# Mutating a minibinder against an ArsR family regulator

The target, a DNA-binding ArsR family transcriptional regulator from Bacteroidota: MENSKHNLEESINLKFFLTLFEPVRFELVKHLADGKERSIKEIAENFPQDRSVISRHLEQLQTQGIVVKEKRSRHTFYTLDCELITQHVEKTAKSLRDLMNIHTTD

The starting binder, a 68-residue miniprotein: SDEVEAELERLQKRYENNPVLGTLVRIALKMYRAAKAAGASDEEEEEAAIIVTIVLGSVALYDHLLSQ

Predicted complex (target, then binder):
Amino acid sequence: MENSKHNLEESINLKFFLTLFEPVRFELVKHLADGKERSIKEIAENFPQDRSVISRHLEQLQTQGIVVKEKRSRHTFYTLDCELITQHVEKTAKSLRDLMNIHTTD
Amino acid sequence: SDEVEAELERLQKRYENNPVLGTLVRIALKMYRAAKAAGASDEEEEEAAIIVTIVLGSVALYDHLLSQ
Repeated sequence: MENSKHNLEESINLKFFLTLFEPVRFELVKHLADGKERSIKEIAENFPQDRSVISRHLEQLQTQGIVVKEKRSRHTFYTLDCELITQHVEKTAKSLRDLMNIHTTD
Repeated sequence: SDEVEAELERLQKRYENNPVLGTLVRIALKMYRAAKAAGASDEEEEEAAIIVTIVLGSVALYDHLLSQ
């Protein structure tokens, strides 16, 4: 039995990318991509989903480190970690290049 | 006719000098073509779908960041 899915999971952090590229979460990421921190209220005002849905998506992004959560006073703020995303993409490119070389042999 | 392949070919040329994105696009295109070939396994098709998704998403994010 071919172990391609197992090898792919060893070379790529699939949970990270599946979390990042879910349609609603990806739109949230693009909204935060200017580097400005925003409160949940500010974010939700730009999205059709209600605040509880937005909050749940932001927590999933935060769990993967894609956004950084900071609580100040009674407000919670989110900022995108562009460097973390870049590092995941760079590591994936290296891992896939190495995987493809192993499969081509010689 | 094949919009995914055409987009990957366009991105390959656009990012040919980017060591990260260029590599990802080249790999995605190679895997996509192999998955279209007669006799491709289910595993090859699944791997291609995953890699194409990651690469297209990464490029879309990169383009968005450049527009900021």

The site was mostly helical and largely hydrophobic. The binder's helix 2 lay against the target's Glu90, Ala93, Leu96 and Arg97. Its helix 3 ran from the target's Ser4 and Leu8, past Phe17 and Phe26, to Lys30 and Ala33. All structures and outcomes here were computed, and none was confirmed by experiment.

## Mutant 1: Ile27Val

The binder's Ile27, in helix 2, packed against the target's Leu96. Between Ile27Val and the starting design, predicted binding favored the mutant.

Val27 kept Leu96 and also reached the target's Met100. Elsewhere, the binder's Leu61 gained a contact while its Ile51, Ile54 and Leu65 gave some up. Removing a methyl group may have let the helices settle differently. Val27 was carried forward.

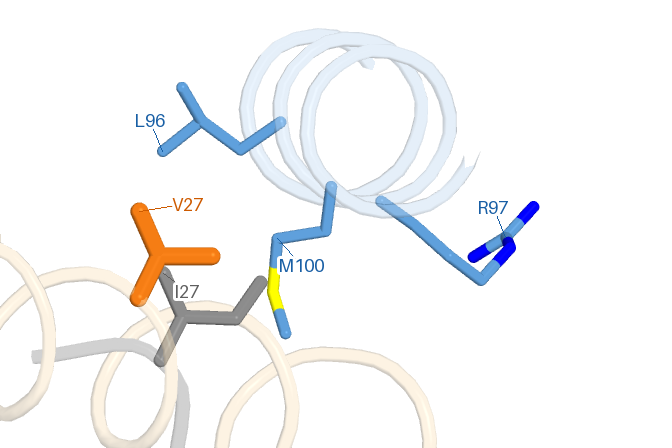
Ile27Val, with the old side chain in gray, the new one in orange and the target's Leu96, Arg97 and Met100 in blue. The close-ups each come from a single predicted structure, whose polar contacts are dashed; the text follows the consensus of the predictions, so the two can differ.

## Mutant 2: Gly57Leu

The binder's Gly57, in helix 3, only grazed the target's Phe21 and Phe26. Given Gly57Leu, the mutant was expected to fall far short of the best design so far.

Leu57 did pack against Phe21, but an added contact need not mean a better fit. Glycine probably lets this helix approach the aromatic rings closely, leaving little room for leucine.

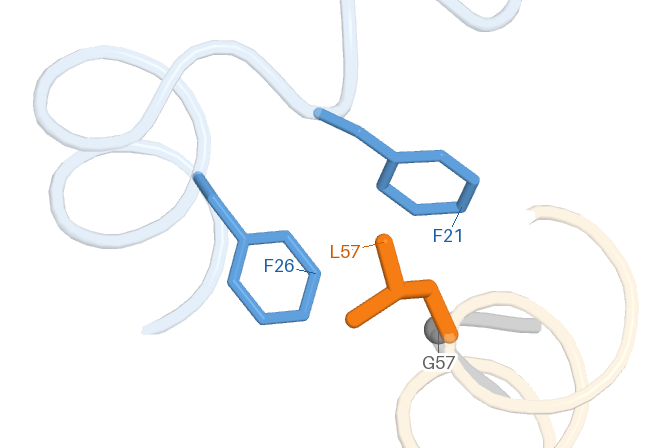
Gly57Leu beside the target's Phe21 and Phe26.

## Mutant 3: Gln68Glu

Gln68, the binder's last residue, brushed the target's Ala33 and Asp34. For Gln68Glu, predicted binding held about steady.

Glu68 made the same light contacts. A negative charge near Asp34 could have repelled it, but a chain end probably has room to turn toward solvent. Gln68 stayed.

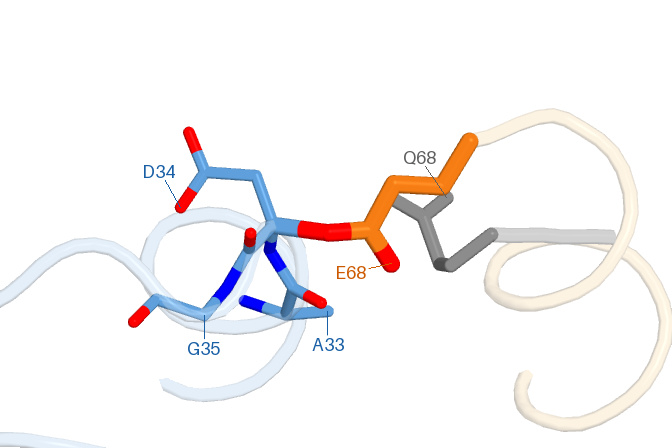
Gln68Glu near the target's Ala33, Asp34 and Gly35.

## Mutant 4: Thr53Phe

The binder's Thr53, in helix 3, made only glancing contact with the target's Phe21. The computed verdict on Thr53Phe was an improved binder.

Phe53 packed against both Leu18 and Phe21 of the target, and the binder's Ile51 picked up the target's Ile12. The ring likely covered hydrophobic surface that threonine was too short to reach. Phe53 joined Val27 in the best design so far.

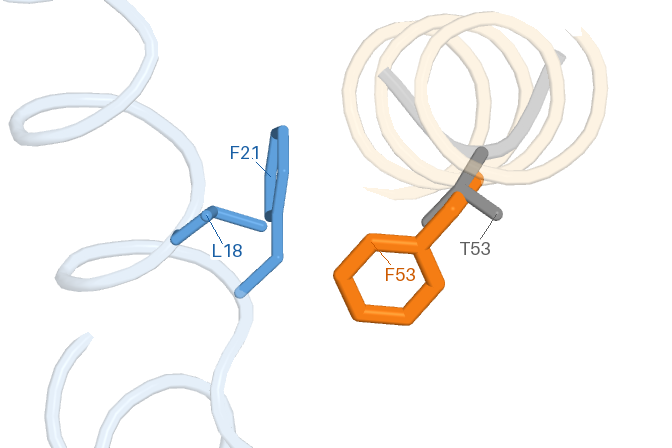
Thr53Phe with the target's Leu18 and Phe21.

## Mutant 5: Glu47Ser

The binder's Glu47, early in helix 3, rested against the target's Lys5. When Glu47Ser was modeled, the complex was destabilized.

Ser47 scarcely reached Lys5 or Leu8. The binder's Ile51 and Ala60 lost contacts, and its Arg26 came close to the target's like-charged Arg97. Losing a long, acidic side chain beside a lysine may have mattered in this pose, so Glu47 stayed.

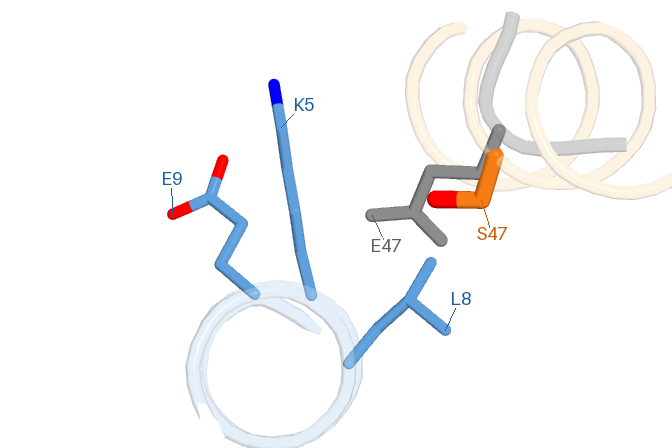
Glu47Ser near the target's Lys5, Leu8 and Glu9.

## Mutant 6: His64Ile

The binder's His64, late in helix 3, packed against the target's Lys30 and hydrogen-bonded to its backbone. For predicted binding, His64Ile was roughly neutral.

Ile64 kept the packing but could not make the hydrogen bond, while the binder's Leu65 gained the target's Cys82 and Ile85. Either the bond was worth little or the new packing offset its loss. His64 was retained.

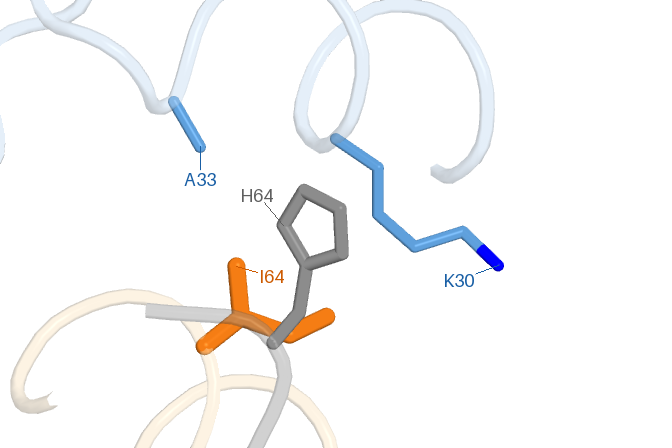
His64Ile beside the target's Lys30 and Ala33.

## Mutant 7: Leu24Thr

The binder's Leu24, in helix 2, sat against the target's Thr92 and Ala93. Comparing Leu24Thr with the best design so far, the prediction went heavily against the mutant.

The model could not place this binder reliably, so there were no new contacts to interpret. Threonine is shorter, more polar and branched at its beta carbon, and any of those might have spoiled the fit.

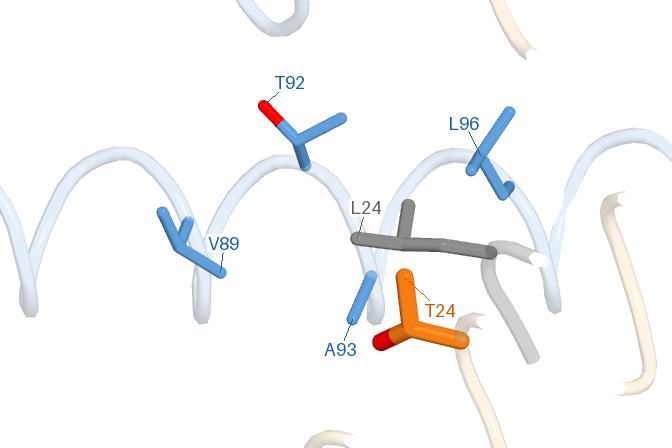
Leu24Thr with the target's Val89, Thr92, Ala93 and Leu96.

## Mutant 8: His64Met

Methionine was next to replace the binder's His64, with its packing and backbone hydrogen bond at the target's Lys30. With His64Met, the mutant was expected to roughly equal the best design so far.

Met64 also kept only the packing. The binder's Leu61 and Tyr62 gained contacts, and its Ala60 lost one. Together with the isoleucine result, this suggested that the hydrogen bond was dispensable. The mutation was not kept.

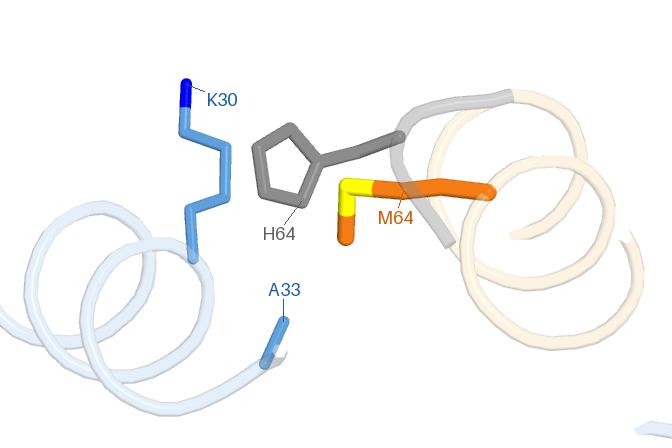
His64Met beside the target's Lys30 and Ala33.

## Mutant 9: Thr23Lys

The binder's Thr23, in helix 2, packed against the target's Ala93 and Arg97 and hydrogen-bonded to the arginine. For Thr23Lys, predicted binding was much lower.

No dependable binding arrangement emerged. Lysine would remove the hydroxyl and put a long, positively charged side chain beside Arg97, so size, repulsion and the missing hydrogen bond were all plausible causes.

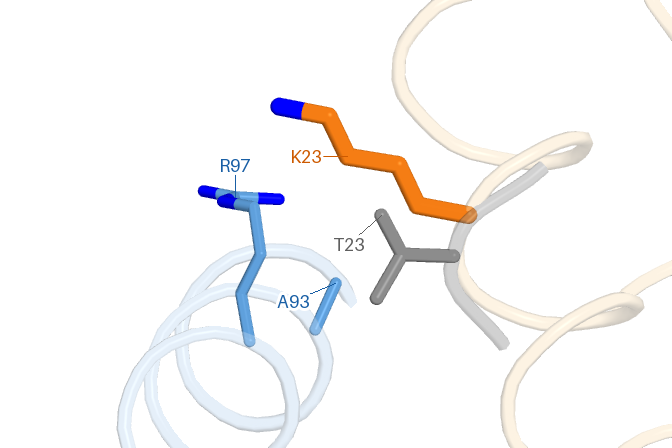
Thr23Lys laid onto the earlier design's pose, with the target's Ala93 and Arg97.

## Mutant 10: Glu47Leu

The binder's Glu47, still lying against the target's Lys5, was changed to leucine. Glu47Leu came out of the modeling as a severely impaired binder.

Leu47 packed against both Lys5 and Leu8, although the binder's Ile51 lost the target's Ile12. Like serine, leucine removed a negative charge near Lys5, which may have contributed. The contacts did not explain why the penalty was so large.

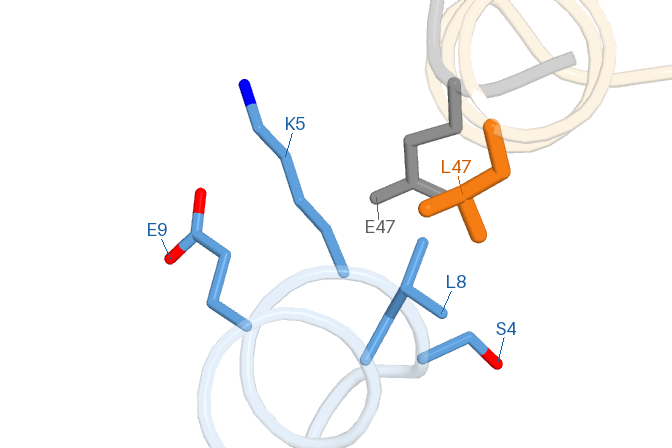
Glu47Leu with the target's Ser4, Lys5, Leu8 and Glu9.

## Mutant 11: Leu24Ile

The binder's Leu24, packed against the target's Thr92 and Ala93, was swapped for its isomer. Modeling Leu24Ile gave a strongly destabilized complex.

Ile24 kept Ala93 but traded Thr92 for Leu96. Since isoleucine matches leucine in size and is similarly hydrophobic, shape was the likely problem. Both isoleucine and threonine branch right next to the backbone, which this spot may not accommodate.

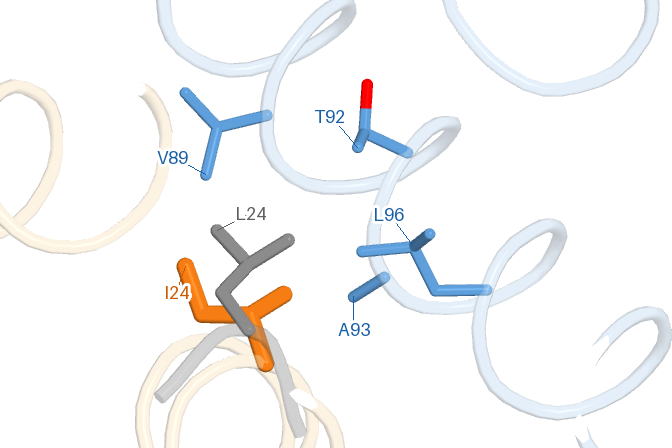
Leu24Ile with the target's Val89, Thr92, Ala93 and Leu96.

## Mutant 12: Phe53Leu

The binder's Phe53 lay across the target's Leu18 and Phe21. For predicted binding, Phe53Leu was highly detrimental.

Leu53 only skimmed those residues. Hydrophobicity alone was apparently not enough, and leucine may have lacked the reach and flat face of the ring.

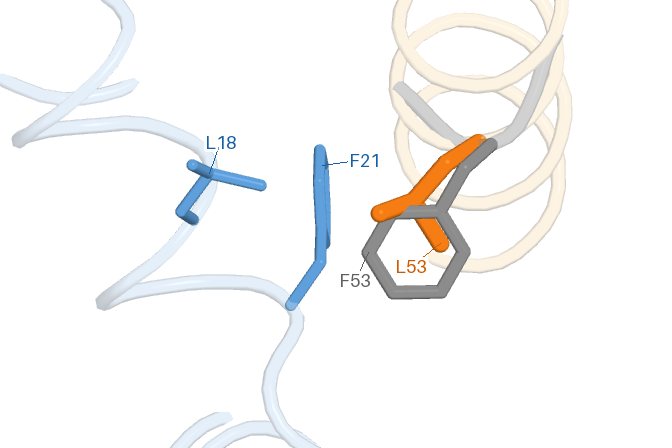
Phe53Leu beside the target's Leu18 and Phe21.

## Mutant 13: Thr23Tyr

Tyrosine replaced the binder's Thr23, which touched the target's Ala93 and hydrogen-bonded to Arg97. Against Thr23Tyr, the best design so far held a large predicted advantage.

Tyr23 packed on Leu96 and Arg97 without the hydrogen bond, and the binder's Val27 lost its contact with Leu96. Tyrosine carries no charge, so a simple reading of both mutations here was that the position needs something small with a well-placed hydroxyl.

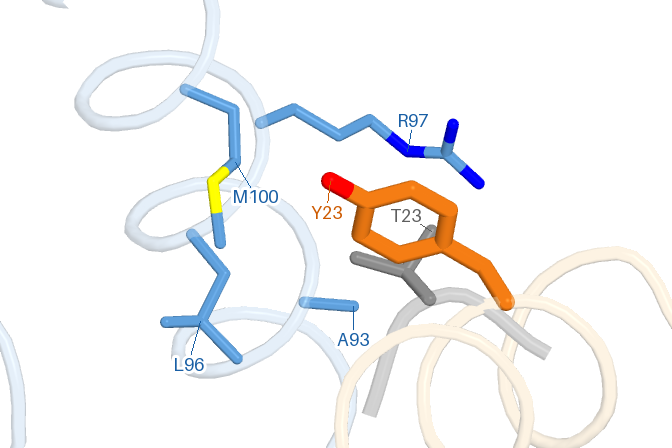
Thr23Tyr with the target's Ala93, Leu96, Arg97 and Met100.

## Mutant 14: Phe53Val

Valine took the place of the binder's Phe53, the ring against the target's Leu18 and Phe21. Given Phe53Val, binding was expected to be far weaker.

Val53 just grazed Phe21 and missed Leu18, and the binder's Val27 lost the target's Met100. As with leucine, a compact aliphatic side chain probably left the patch poorly covered.

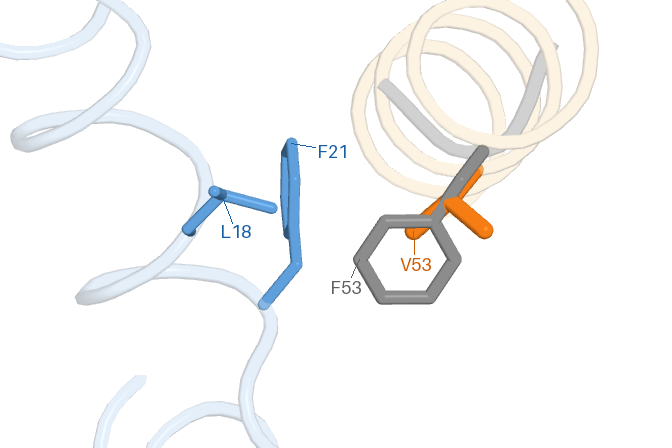
Phe53Val beside the target's Leu18 and Phe21.

## Mutant 15: Met31Phe

The binder's Met31, in helix 2, had no consistent contact with the target. For Met31Phe, computed binding was lower.

Phe31 made no consistent contact either, yet the binder's Ile51 and Ala60 lost the target's Ile12 and Phe26, respectively. The effect was presumably indirect, perhaps through the packing of the binder's own helices. Met31 stayed.

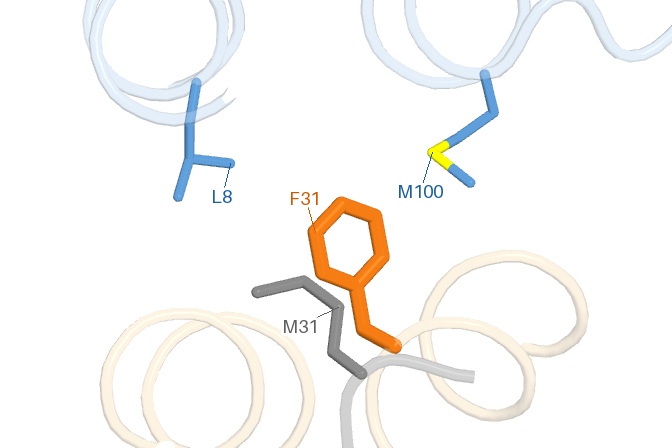
Met31Phe with the target's Leu8 and Met100.

## Mutant 16: Phe53Lys

This time the binder's Phe53, packed on the target's Leu18 and Phe21, became lysine. The model judged Phe53Lys a roughly equivalent binder.

Lys53 touched both only lightly, while the binder's Ile50 gained the target's Leu8. So an aromatic ring was not essential. Length, which phenylalanine and lysine share, may count, but the contacts did not explain why lysine fared so much better than leucine. Phe53 was retained.

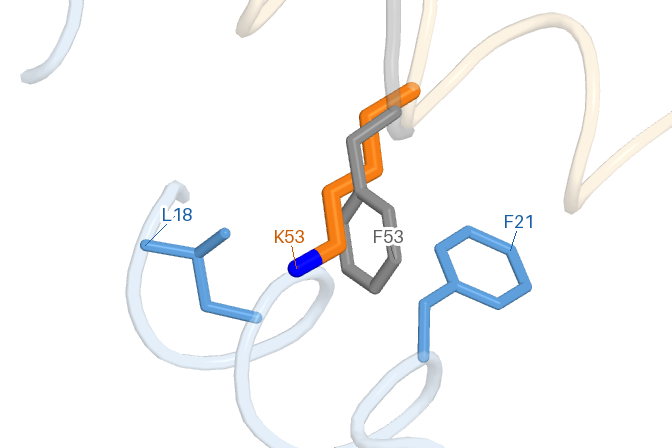
Phe53Lys beside the target's Leu18 and Phe21.

## Mutant 17: Leu21Tyr

The binder's Leu21, in helix 2, made no lasting contact with the target. When Leu21Tyr was modeled, the complex was stabilized.

Tyr21 packed against the target's Val89, although the binder's Ile51 lost the target's Ile12. The longer aromatic side chain likely bridged a gap that leucine could not. Tyr21 was carried forward with Val27 and Phe53.

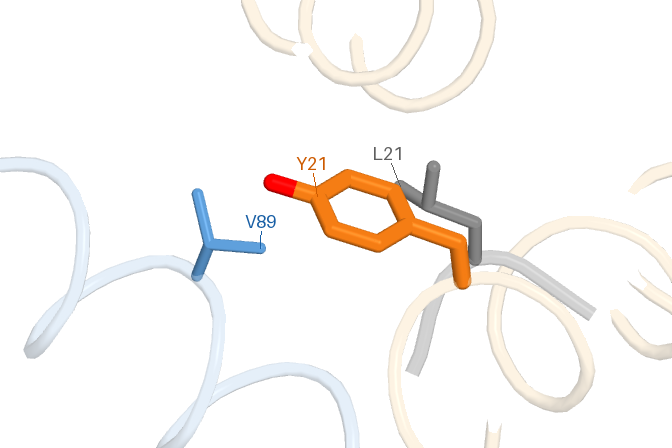
Leu21Tyr with the target's Val89.

## Mutant 18: Glu47Ser

In the design containing Tyr21, the binder's Glu47 packed against the target's Ser4 and Leu8. On this background, Glu47Ser was about neutral for predicted binding.

Ser47 had no stable target contact, yet the earlier penalty did not recur. In the parent design, it was now the binder's Glu46 that lay against the target's Lys5, forming a salt bridge, which may have made Glu47 less important. With nothing gained, Glu47 stayed.

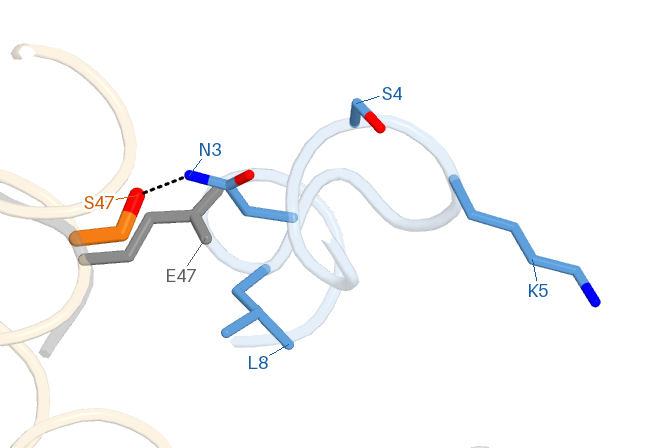
Glu47Ser near the target's Asn3, Ser4, Lys5 and Leu8.

## Mutant 19: Leu65Asn

The binder's Leu65, near the end of helix 3, packed against the target's Ala33. Between Leu65Asn and the best design so far, predicted binding strongly favored the latter.

Asn65 hardly reached Ala33, and the binder's distant Glu47 lost the target's Ser4. Asparagine is polar and a poor helix former, so it may have both weakened the packing and loosened this end of the helix.

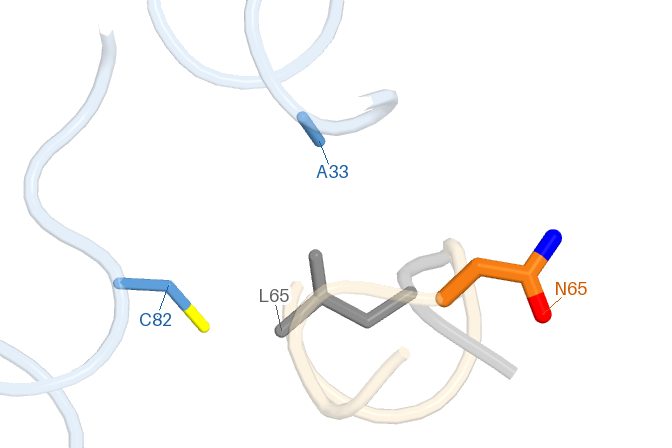
Leu65Asn with the target's Ala33 and Cys82.

## What this target wants from a binder

The best design overall was mutant 17, combining Leu21Tyr, Ile27Val and Thr53Phe. It was predicted to bind far better than the start, with a confidently modeled interface.

Its sequence: SDEVEAELERLQKRYENNPVYGTLVRVALKMYRAAKAAGASDEEEEEAAIIVFIVLGSVALYDHLLSQ

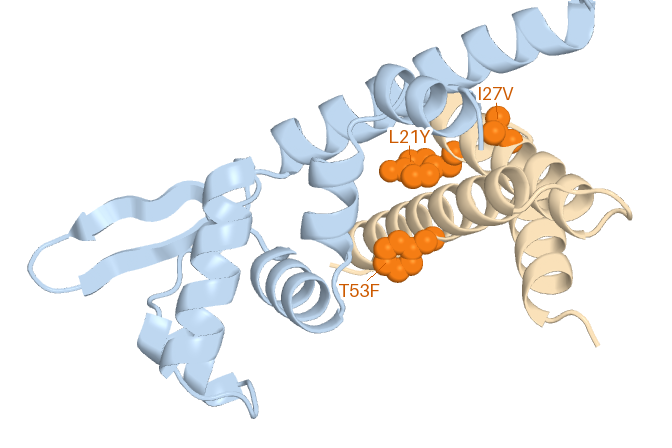
The final complex, with the target in pale blue, the binder in pale orange and the side chains that differ from the start as orange spheres.

On the binder's helix 2, the predictions favored a close fit to the target's helix from Val89 to Arg97. That meant tyrosine at 21 to reach Val89, a small threonine at 23 to hydrogen-bond with Arg97, leucine at 24 against Thr92 and Ala93, and valine at 27 against Leu96.

On helix 3, they favored phenylalanine at 53 over the target's Leu18 and Phe21, with lysine about as good, along with glycine at 57 and leucine at 65 against the target's Ala33. The binder's Ile51, Ile54 and Leu61 supplied further hydrophobic packing but were never mutated. An acidic residue near the target's Lys5 appeared useful, though the value of the binder's Glu47 depended on the background. Positions 64 and 68 tolerated the changes tried.

The predictions argued against large side chains at 23, beta-branched ones at 24, phenylalanine at 31, leucine at 47 or 57, leucine or valine at 53, and asparagine at 65. Added hydrophobic contact appeared to help only where the side chain's shape suited the space available.